Redesigning an antibody Fv against a DUF3127 domain-containing protein

The target was a DUF3127 domain-containing protein from Bacteroidota: MQLTAKLVQLLPLQTGQGKNGPWKKQDIVVETEGQYPKKVCISIWGDKADEKVLQVGNTLKIDFDVESREYNGRWYTDVKAWKVEAAGGTTFDHDAPPFTDEGPIDSENDLPF

The starting Fv was: VH: EVQLVQSGAEVKKPGESLKISCKGSGYNVDEHPIGWVRQMPGKGLEWMGYIDPADDGTRYSEKFKVQVTISADKSISTAYLQWSSLKASDTAMYYCARVEYLSPHIYLIDVWGQGTLVTVSS VL: DIVMTQTPLSLSVTPGQPASISCRSSQSLDEGIFPHALHWYLQKPGQSPQLLIYEVSYRLSGVPDRFSGSGSGTDFTLKISRVEAEDVGVYYCMQTLYGIFTFGQGTKVEIK

Modelled complex:
């Protein structure tokens, strides 16, 4: 599954020791786009995201799995990222000319957020 | 039935090493970390840390991270708490505890062992 | 890091009367989007601790409904509507936010 959303919060990094060296878990809160934004908490285990990409305010493209478990009659859902990247990499590139080979038809008018 | 069964009481002298055990049964041990809790005589509960038997991932409370070693042998569903050199101040009851991870930010302890009394005196 | 402070530390109650135990955290437990990671345990005399209430207010299966939990932020309360002889022991709150657990000091409940 995939989602594009703005990073609004980094939760405290969790760390420890494992068999093959240190482990880490970075939980993040992202906000979906649209008229009624929703917040989603996503867990990032290990090195699934570059630290430079995880800056508050960045728009992220996140590939994730969703899994639920039951405890004491209640269901708990976990959203786990397996790939996180900047959303503006290939589709919003300031180095690419806005008018490209088609000429200057909509360059400065196509600067989405 | 989920159970955590701990090794028996220990009487030791200062400077000796010790390794106590906690064997889990009745559940899939790969799905639950095992933690350790200290209770000094007449005192409250203190969290020490946990190990995930699936990959030996550990996390210690800052107070205990240089004082003890938490380990596991998943092939026999057993976690361990170990001292290299005991002190009289290590005299306490030690509980193992099954950690349940429900969701981000929500851990709890839902099953406890019966406790292992460790007495360190000259 | 998060310090949990319980009051009172000792409580002597006439059977059938209510009891109330307060737990205060040194920082808010409602970080992120979702529920408070605050739990209540009872250690009866000579026994291991046992889970009573998790996530502030959810009773574990088999816990009598005379036990109730409430609170948010930094302030949490466990109430026993009518104390019975089997309720004696030491009650602990515990927080588990971000995977580092801390207990309150405990509240000893006795019957007069």
């Amino acid at each position: 599954m995939q989602l594009t959303a703005k990073l609004v919060q980094l939760l405290p990094l969790q760390t420890g020791q494992g068999k093959n060296g240190p482990w880490k878990k970075q939980d993040i809160v992202v906000e979906t786009e649209g008229q009624y934004p929703k917040k989603v908490c996503i867990s990032i285990w290990g090195d699934k995201a570059d630290e430079k990409v995880l800056q508050v305010g960045n728009t992220l493209k996140i590939d994730f799995d969703v899994e639920s478990r039951e405890y004491n009659g209640r269901w708990y859902t976990d959203v786990k990222a397996w790939k996180v990247e900047a959303a503006g990499g290939t589709t919003f590139d300031h180095d690419a000319p806005p008018f490209t080979d088609e000429g200057p038809i909509d360059s400065e008018n196509d600067l989405p957020f | 039935e989920v159970q955590l069964v701990q090794s028996g009481a220990e009487v030791k002298k200062p400077g000796e090493s010790l390794k106590i055990s906690c064997k889990g049964s009745g559940y899939n041990v790969d799905e639950h970390p095992i933690g350790w809790v200290r209770q000094m005589p007449g005192k409250g509960l203190e969290w020490m840390g946990y190990i995930d038997p699936a990959d030996d991932g550990t996390r210690y409370s800052e107070k205990f991270k240089v004082q003890v070693t938490i380990s596991a042998d998943k092939s026999i569903s057993t976690a361990y708490l170990q001292w290299s050199s005991l002190k009289a101040s290590d005299t306490a009851m030690y509980y193992c505890a099954r950690v349940e991870y429900l969701s981000p930010h929500i851990y709890l302890i839902d099953v406890w062992g019966q406790g292992t009394l460790v007495t360190v005196s000259s | 890091d998060i310090v949990m402070t319980q009051t009172p530390l000792s409580l002597s109650v006439t059977p059938g009367q209510p009891a109330s135990i307060s737990c205060r955290s040194s920082q808010s437990l409602d970080e992120g989007i979702f529920p408070h990671a605050l739990h209540w345990y009872l250690q009866k005399p000579g026994q291991s601790p046992q889970l009573l209430i998790y996530e502030v207010s959810y009773r574990l299966s088999g816990v009598p409904d005379r036990f109730s939990g409430s609170g948010s932020g930094t302030d949490f309360t466990l109430k026993i509507s009518r104390v019975e002889a089997e309720d004696v022991g030491v009650y602990y709150c515990m927080q588990t936010l971000y995977g580092i657990f801390t207990f309150g000091q405990g509240t000893k409940v006795e019957i007069k």

The site lay mostly on β-strands. CDR-H2 met target Q14 to K19 and W23, CDR-H3 reached from C41 to Y71 and Y76, CDR-L1 lay near C41, and CDR-L2 faced N72 and R74. Every structure and binding outcome here was computed rather than measured. Numbering is sequential along each chain, and residues without a heavy-chain or light-chain label belong to the target. The baseline means the best design at the time.

1. The first variant was heavy-chain Y107->F / light-chain Y98->E. The former tyrosine had hydrogen-bonded to Q14, and the latter had rested on P12. With both swapped, the Fv was predicted to be a far weaker binder. It could not be placed reliably on the target, and neither change could be blamed individually.

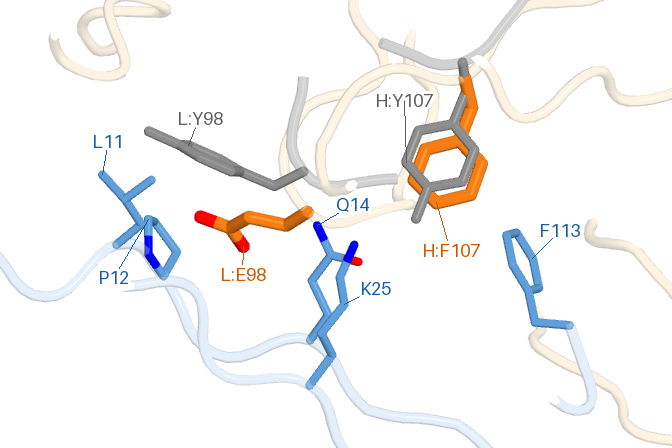
Heavy-chain Y107->F / light-chain Y98->E near P12 and Q14, with old side chains gray, new ones orange and target residues blue. Throughout, dashed lines are the polar contacts of just the one model drawn; some don't hold up in repeat predictions, and the text doesn't count them.

2. Heavy-chain D110->Y replaced an aspartate lying against Y71. The predicted effect on binding was negative. The tyrosine only grazed Y71, and CDR-L2 lost hydrogen bonds to N72 and R74, suggesting that the larger ring disturbed its neighbours.

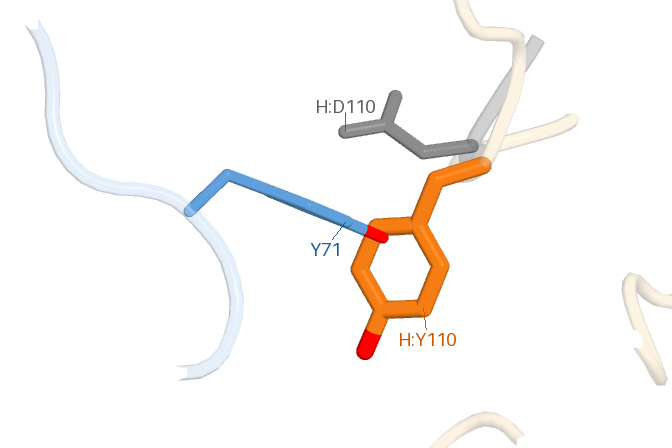
Heavy-chain D110->Y beside target Y71.

3. Light-chain L60->N altered a leucine that just brushed Y71 and N72. The modelled complex appeared about as stable as the baseline, which was kept. The asparagine hardly reached N72, and nearby contacts with that residue disappeared, apparently at little cost.

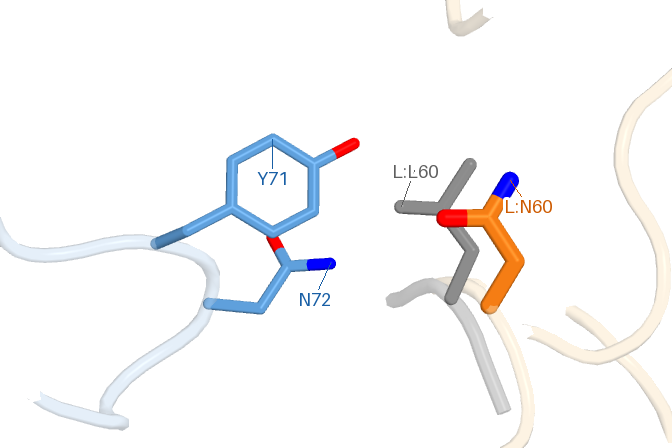
Light-chain L60->N near target Y71 and N72.

4. Next came heavy-chain L102->E, where leucine had nestled against Y71 and Y76. Predicted affinity worsened sharply, and no dependable binding arrangement emerged. A carboxylate was probably a poor replacement for hydrocarbon against these aromatic rings.

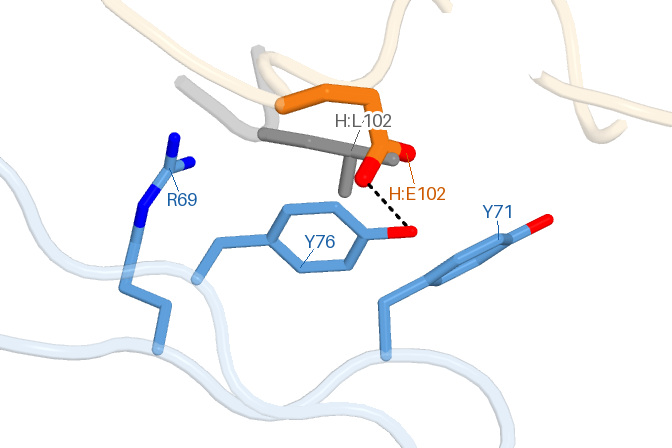
Heavy-chain L102->E with target R69, Y71 and Y76.

5. In heavy-chain P104->T / light-chain L60->D, the proline had sat against C41 and D78, while the leucine had skimmed Y71 and N72. Computed affinity improved, and this became the baseline. The threonine hydrogen-bonded to K25 and D78 through its backbone and to S43 and D78 through its hydroxyl, while the aspartate bonded to N72. Proline lacks both an amide hydrogen and a hydroxyl, so threonine plausibly suited this polar patch better, although the credit belonged to the pair.

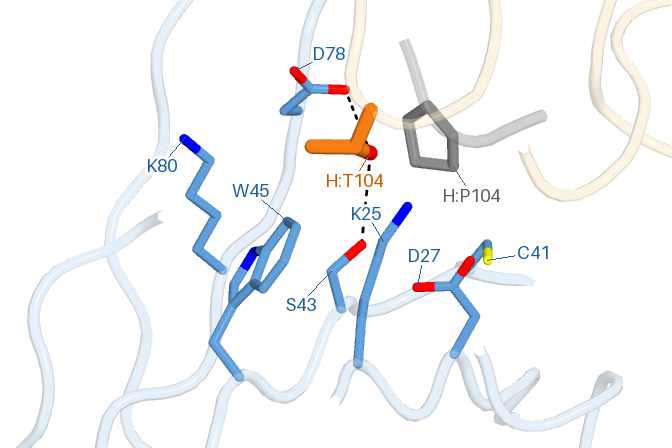
Heavy-chain P104->T among target K25, C41, S43 and D78.

6. Light-chain E55->Y removed a glutamate that formed a salt bridge with R74 and both touched and hydrogen-bonded to Y76. The Fv ended up a weaker binder in the prediction. The tyrosine found no lasting partner, so losing the carboxylate's interactions was the likely cost.

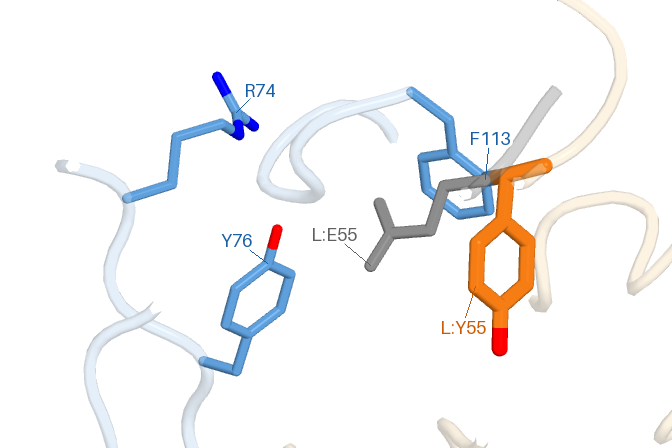
Light-chain E55->Y near target R74 and Y76.

7. Heavy-chain Y101->P replaced a residue that leaned on R69 and bonded to it through the backbone. The computed effect was positive, and the change was carried forward. Proline kept the backbone bond without adding contacts. It may have helped by holding CDR-H3 nearer its bound shape.

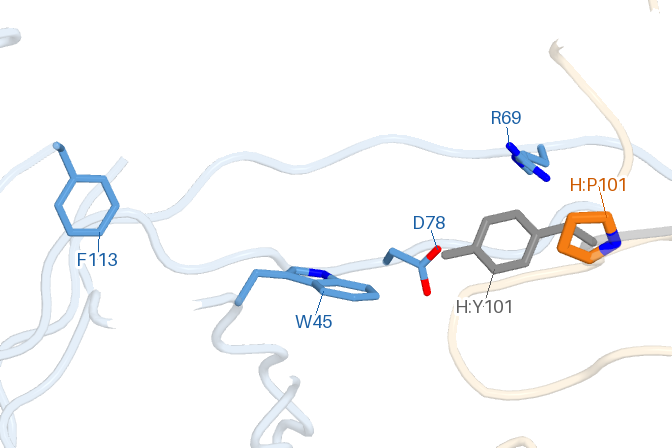
Heavy-chain Y101->P with target W45, R69 and D78.

8. Heavy-chain E100->P changed the adjacent residue, which lay against Y71. The predicted complex appeared less stable than the baseline. Proline still touched Y71, so the contacts did not explain the decline; consecutive prolines may have strained the loop.

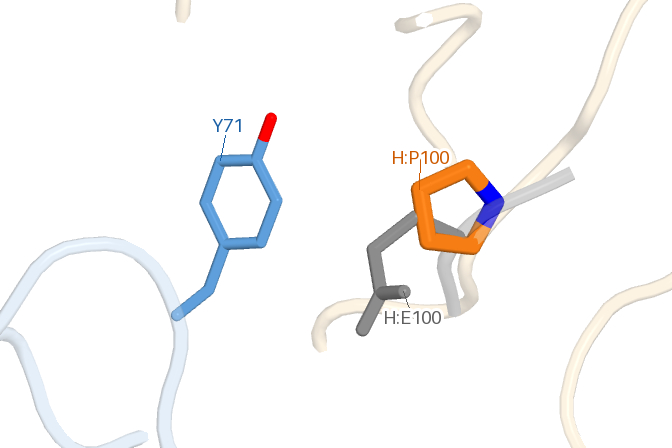
Heavy-chain E100->P beside target Y71.

9. Heavy-chain S103->R enlarged a serine that scarcely met Y76 and D78. Predicted affinity worsened. Arginine reached Y76, but heavy-chain T104 lost its packing against D78, so the long, charged side chain may have unsettled the loop.

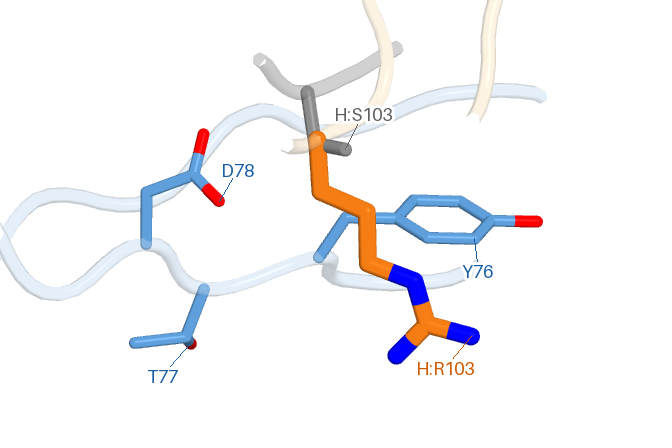
Heavy-chain S103->R alongside target Y76, T77 and D78.

10. Heavy-chain T58->S trimmed a threonine hydrogen-bonded to W23 and the backbone of Q17. Modelled affinity was retained, and the baseline stood. Serine made the same bonds, suggesting that the methyl group contributed little.

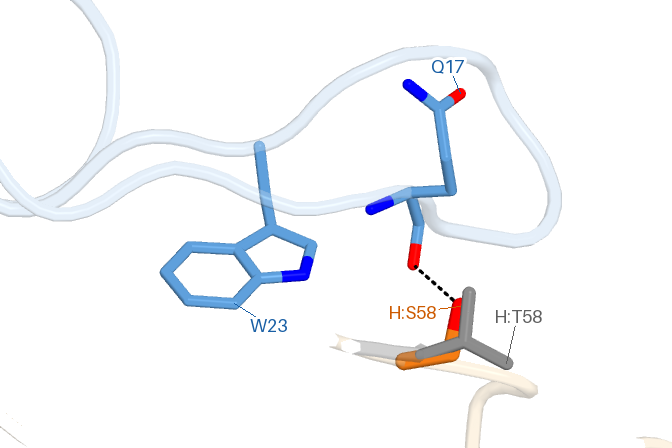
Heavy-chain T58->S near target Q17 and W23.

11. Heavy-chain T104->S shortened the residue bonded to K25, S43 and D78. With serine swapped in, the Fv was predicted to bind much like the baseline, so threonine stayed. Packing against D78 went, but the hydrogen bonds survived, implying that the backbone and hydroxyl mattered most.

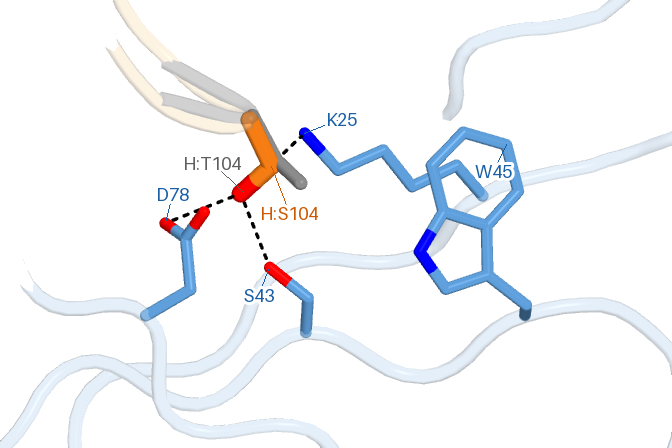
Heavy-chain T104->S among target K25, S43 and D78.

12. Heavy-chain L102->D again replaced the leucine against Y71 and Y76. The predicted effect was strongly negative. Aspartate left both rings and only grazed R69, while heavy-chain T104 lost hydrogen bonds to K25, S43 and D78. The leucine probably served as a hydrophobic anchor that also positioned the loop beyond it.

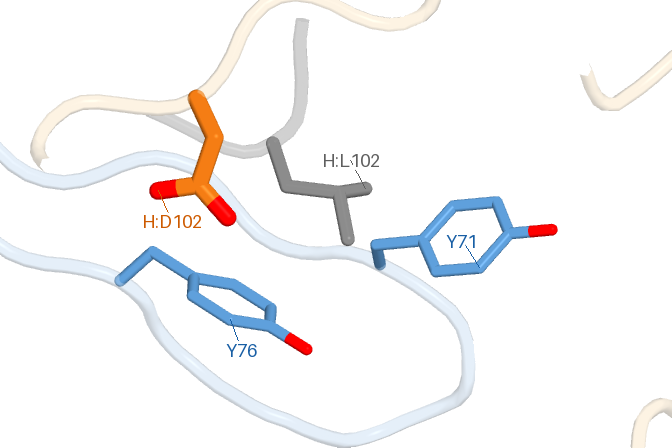
Heavy-chain L102->D with target Y71 and Y76.

13. In heavy-chain S103->N / light-chain D60->T, the serine had lightly touched Y76 and D78, and the aspartate had hydrogen-bonded to Y71 and N72. The modelled complex appeared about as stable as the baseline, and neither change was kept. Asparagine settled against Y76 and D78 and bonded to the T77 backbone, whereas threonine made no persistent contact. A gain and a loss may have cancelled.

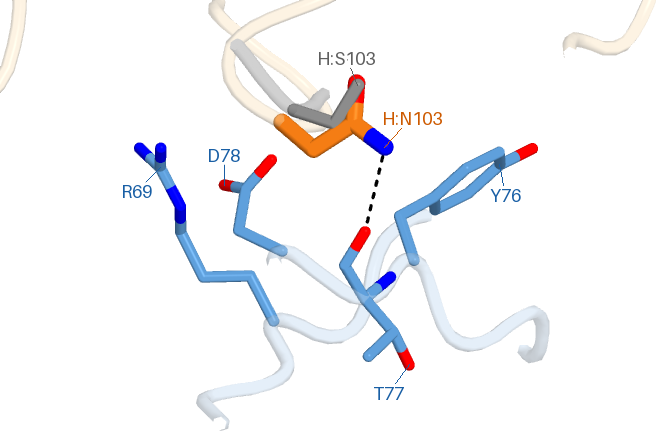
Heavy-chain S103->N alongside target Y76, T77 and D78.

14. Light-chain I33->F replaced an isoleucine resting on C41. Predicted affinity was maintained, leaving the baseline unchanged. The ring covered V29 and K39 as well as C41, while light-chain E55 lost its salt bridge to R74. This patch seemed to accept a larger hydrophobic group without net benefit.

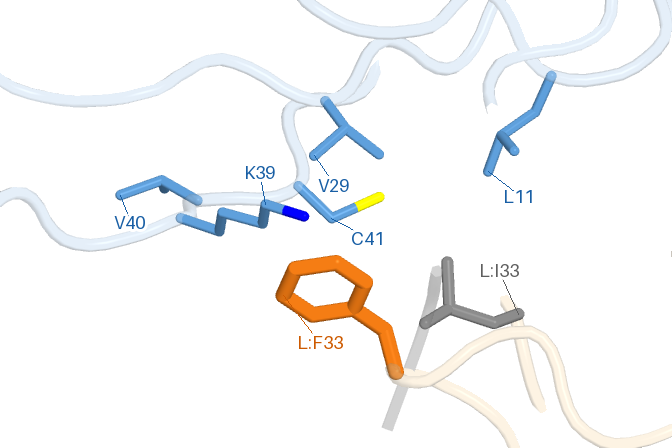
Light-chain I33->F near target V29, K39 and C41.

15. Heavy-chain D56->S / heavy-chain S103->E changed an aspartate lying against K19 and the serine bordering Y76 and D78. Computed affinity fell far below the baseline. The new serine still touched K19 and the glutamate met Y76, but heavy-chain D55 lost its backbone bond to K19. Removing an acid near K19 or adding one near D78 could each have hurt.

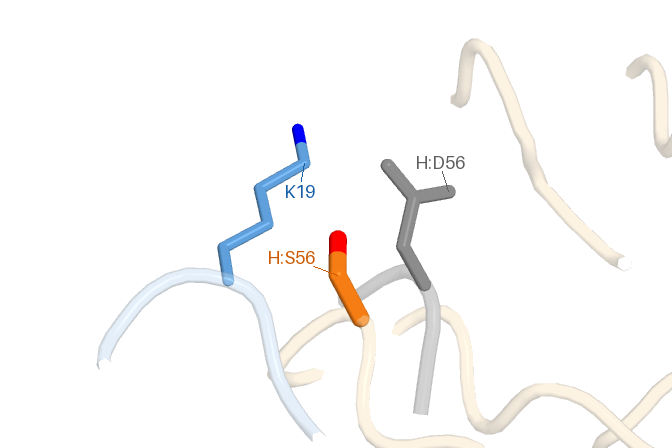
Heavy-chain D56->S beside target K19.

16. Light-chain F34->L replaced a phenylalanine with no consistent target contact. The Fv came out a stronger predicted binder and became the baseline. Leucine reached C41, and light-chain I33 gained contact with K39 and V40. The smaller side chain probably let CDR-L1 sit more snugly on this strand.

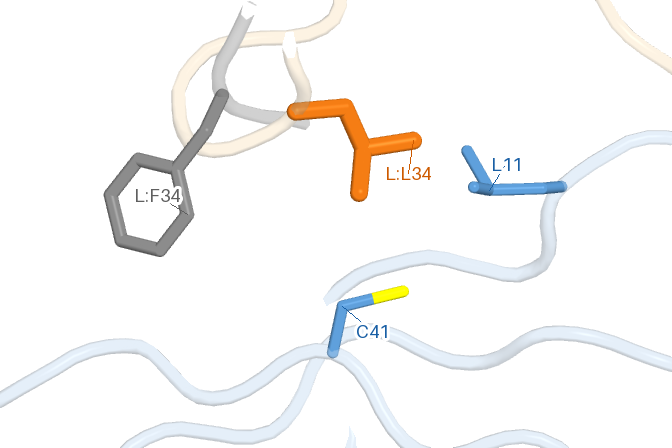
Light-chain F34->L near target L11 and C41.

17. Heavy-chain L102->Y / light-chain E55->W replaced the leucine against Y71 and Y76 and the glutamate bonded to Y76. The predicted effect was severely negative, with no trustworthy placement of the Fv. The bulky rings may have crowded Y76, though their separate effects were unresolved.

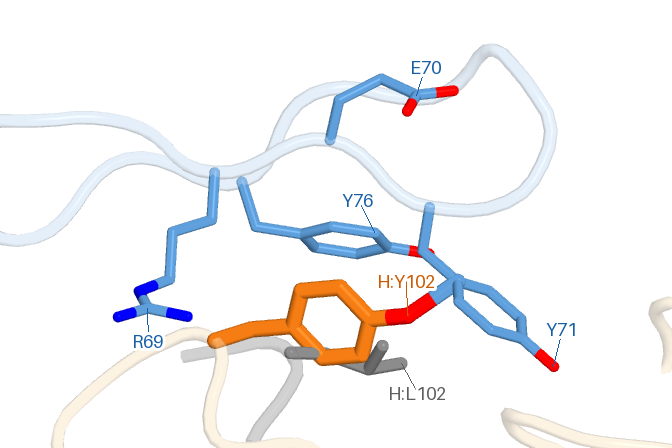
Heavy-chain L102->Y with target R69, Y71 and Y76.

The best design was variant 16, predicted to bind far better than the start and with a confidently modelled interface. It carried heavy-chain Y101->P / P104->T and light-chain F34->L / L60->D.

Its sequence was: VH: EVQLVQSGAEVKKPGESLKISCKGSGYNVDEHPIGWVRQMPGKGLEWMGYIDPADDGTRYSEKFKVQVTISADKSISTAYLQWSSLKASDTAMYYCARVEPLSTHIYLIDVWGQGTLVTVSS VL: DIVMTQTPLSLSVTPGQPASISCRSSQSLDEGILPHALHWYLQKPGQSPQLLIYEVSYRDSGVPDRFSGSGSGTDFTLKISRVEAEDVGVYYCMQTLYGIFTFGQGTKVEIK

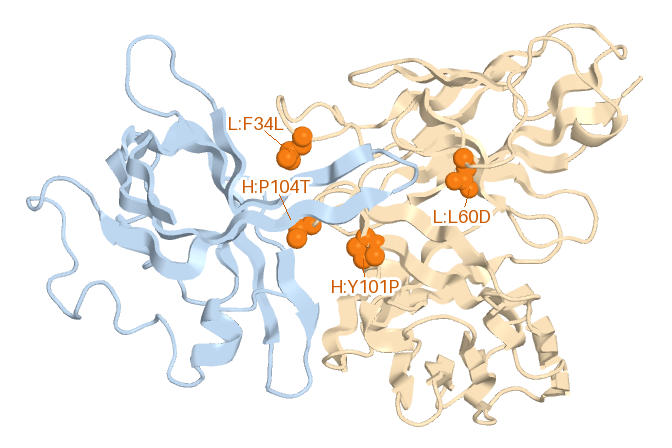
The final complex, with the target pale blue, the binder pale orange and side chains differing from the start as orange spheres.

Taken together, the predictions favored a hydrophobic anchor beside a network of hydrogen bonds. Heavy-chain L102 supplied the anchor against Y71 and Y76, and a small hydroxyl-bearing residue at heavy-chain 104, threonine or serine, engaged K25, S43 and D78. Proline was preferred to tyrosine at heavy-chain 101, next to R69.

Around that centre, the models favored hydrophobic residues over C41, with isoleucine or phenylalanine at light-chain 33 and leucine at light-chain 34, and glutamate at light-chain 55 facing Y76. Heavy-chain 58 held Q17 with either threonine or serine, flanked by heavy-chain D55 and D56 on K19 and heavy-chain R59 on Q14 and W23. Light-chain D60 bonded to Y71 and N72, but its own benefit was never isolated.

The predictions argued most strongly against an acid at heavy-chain 102. They also disfavored proline at heavy-chain 100, arginine and possibly glutamate at heavy-chain 103, and tyrosine at heavy-chain 110 or light-chain 55. Although Y71 and Y76 offered an aromatic surface, every variant that added aromatic rings beside them was predicted to bind more weakly.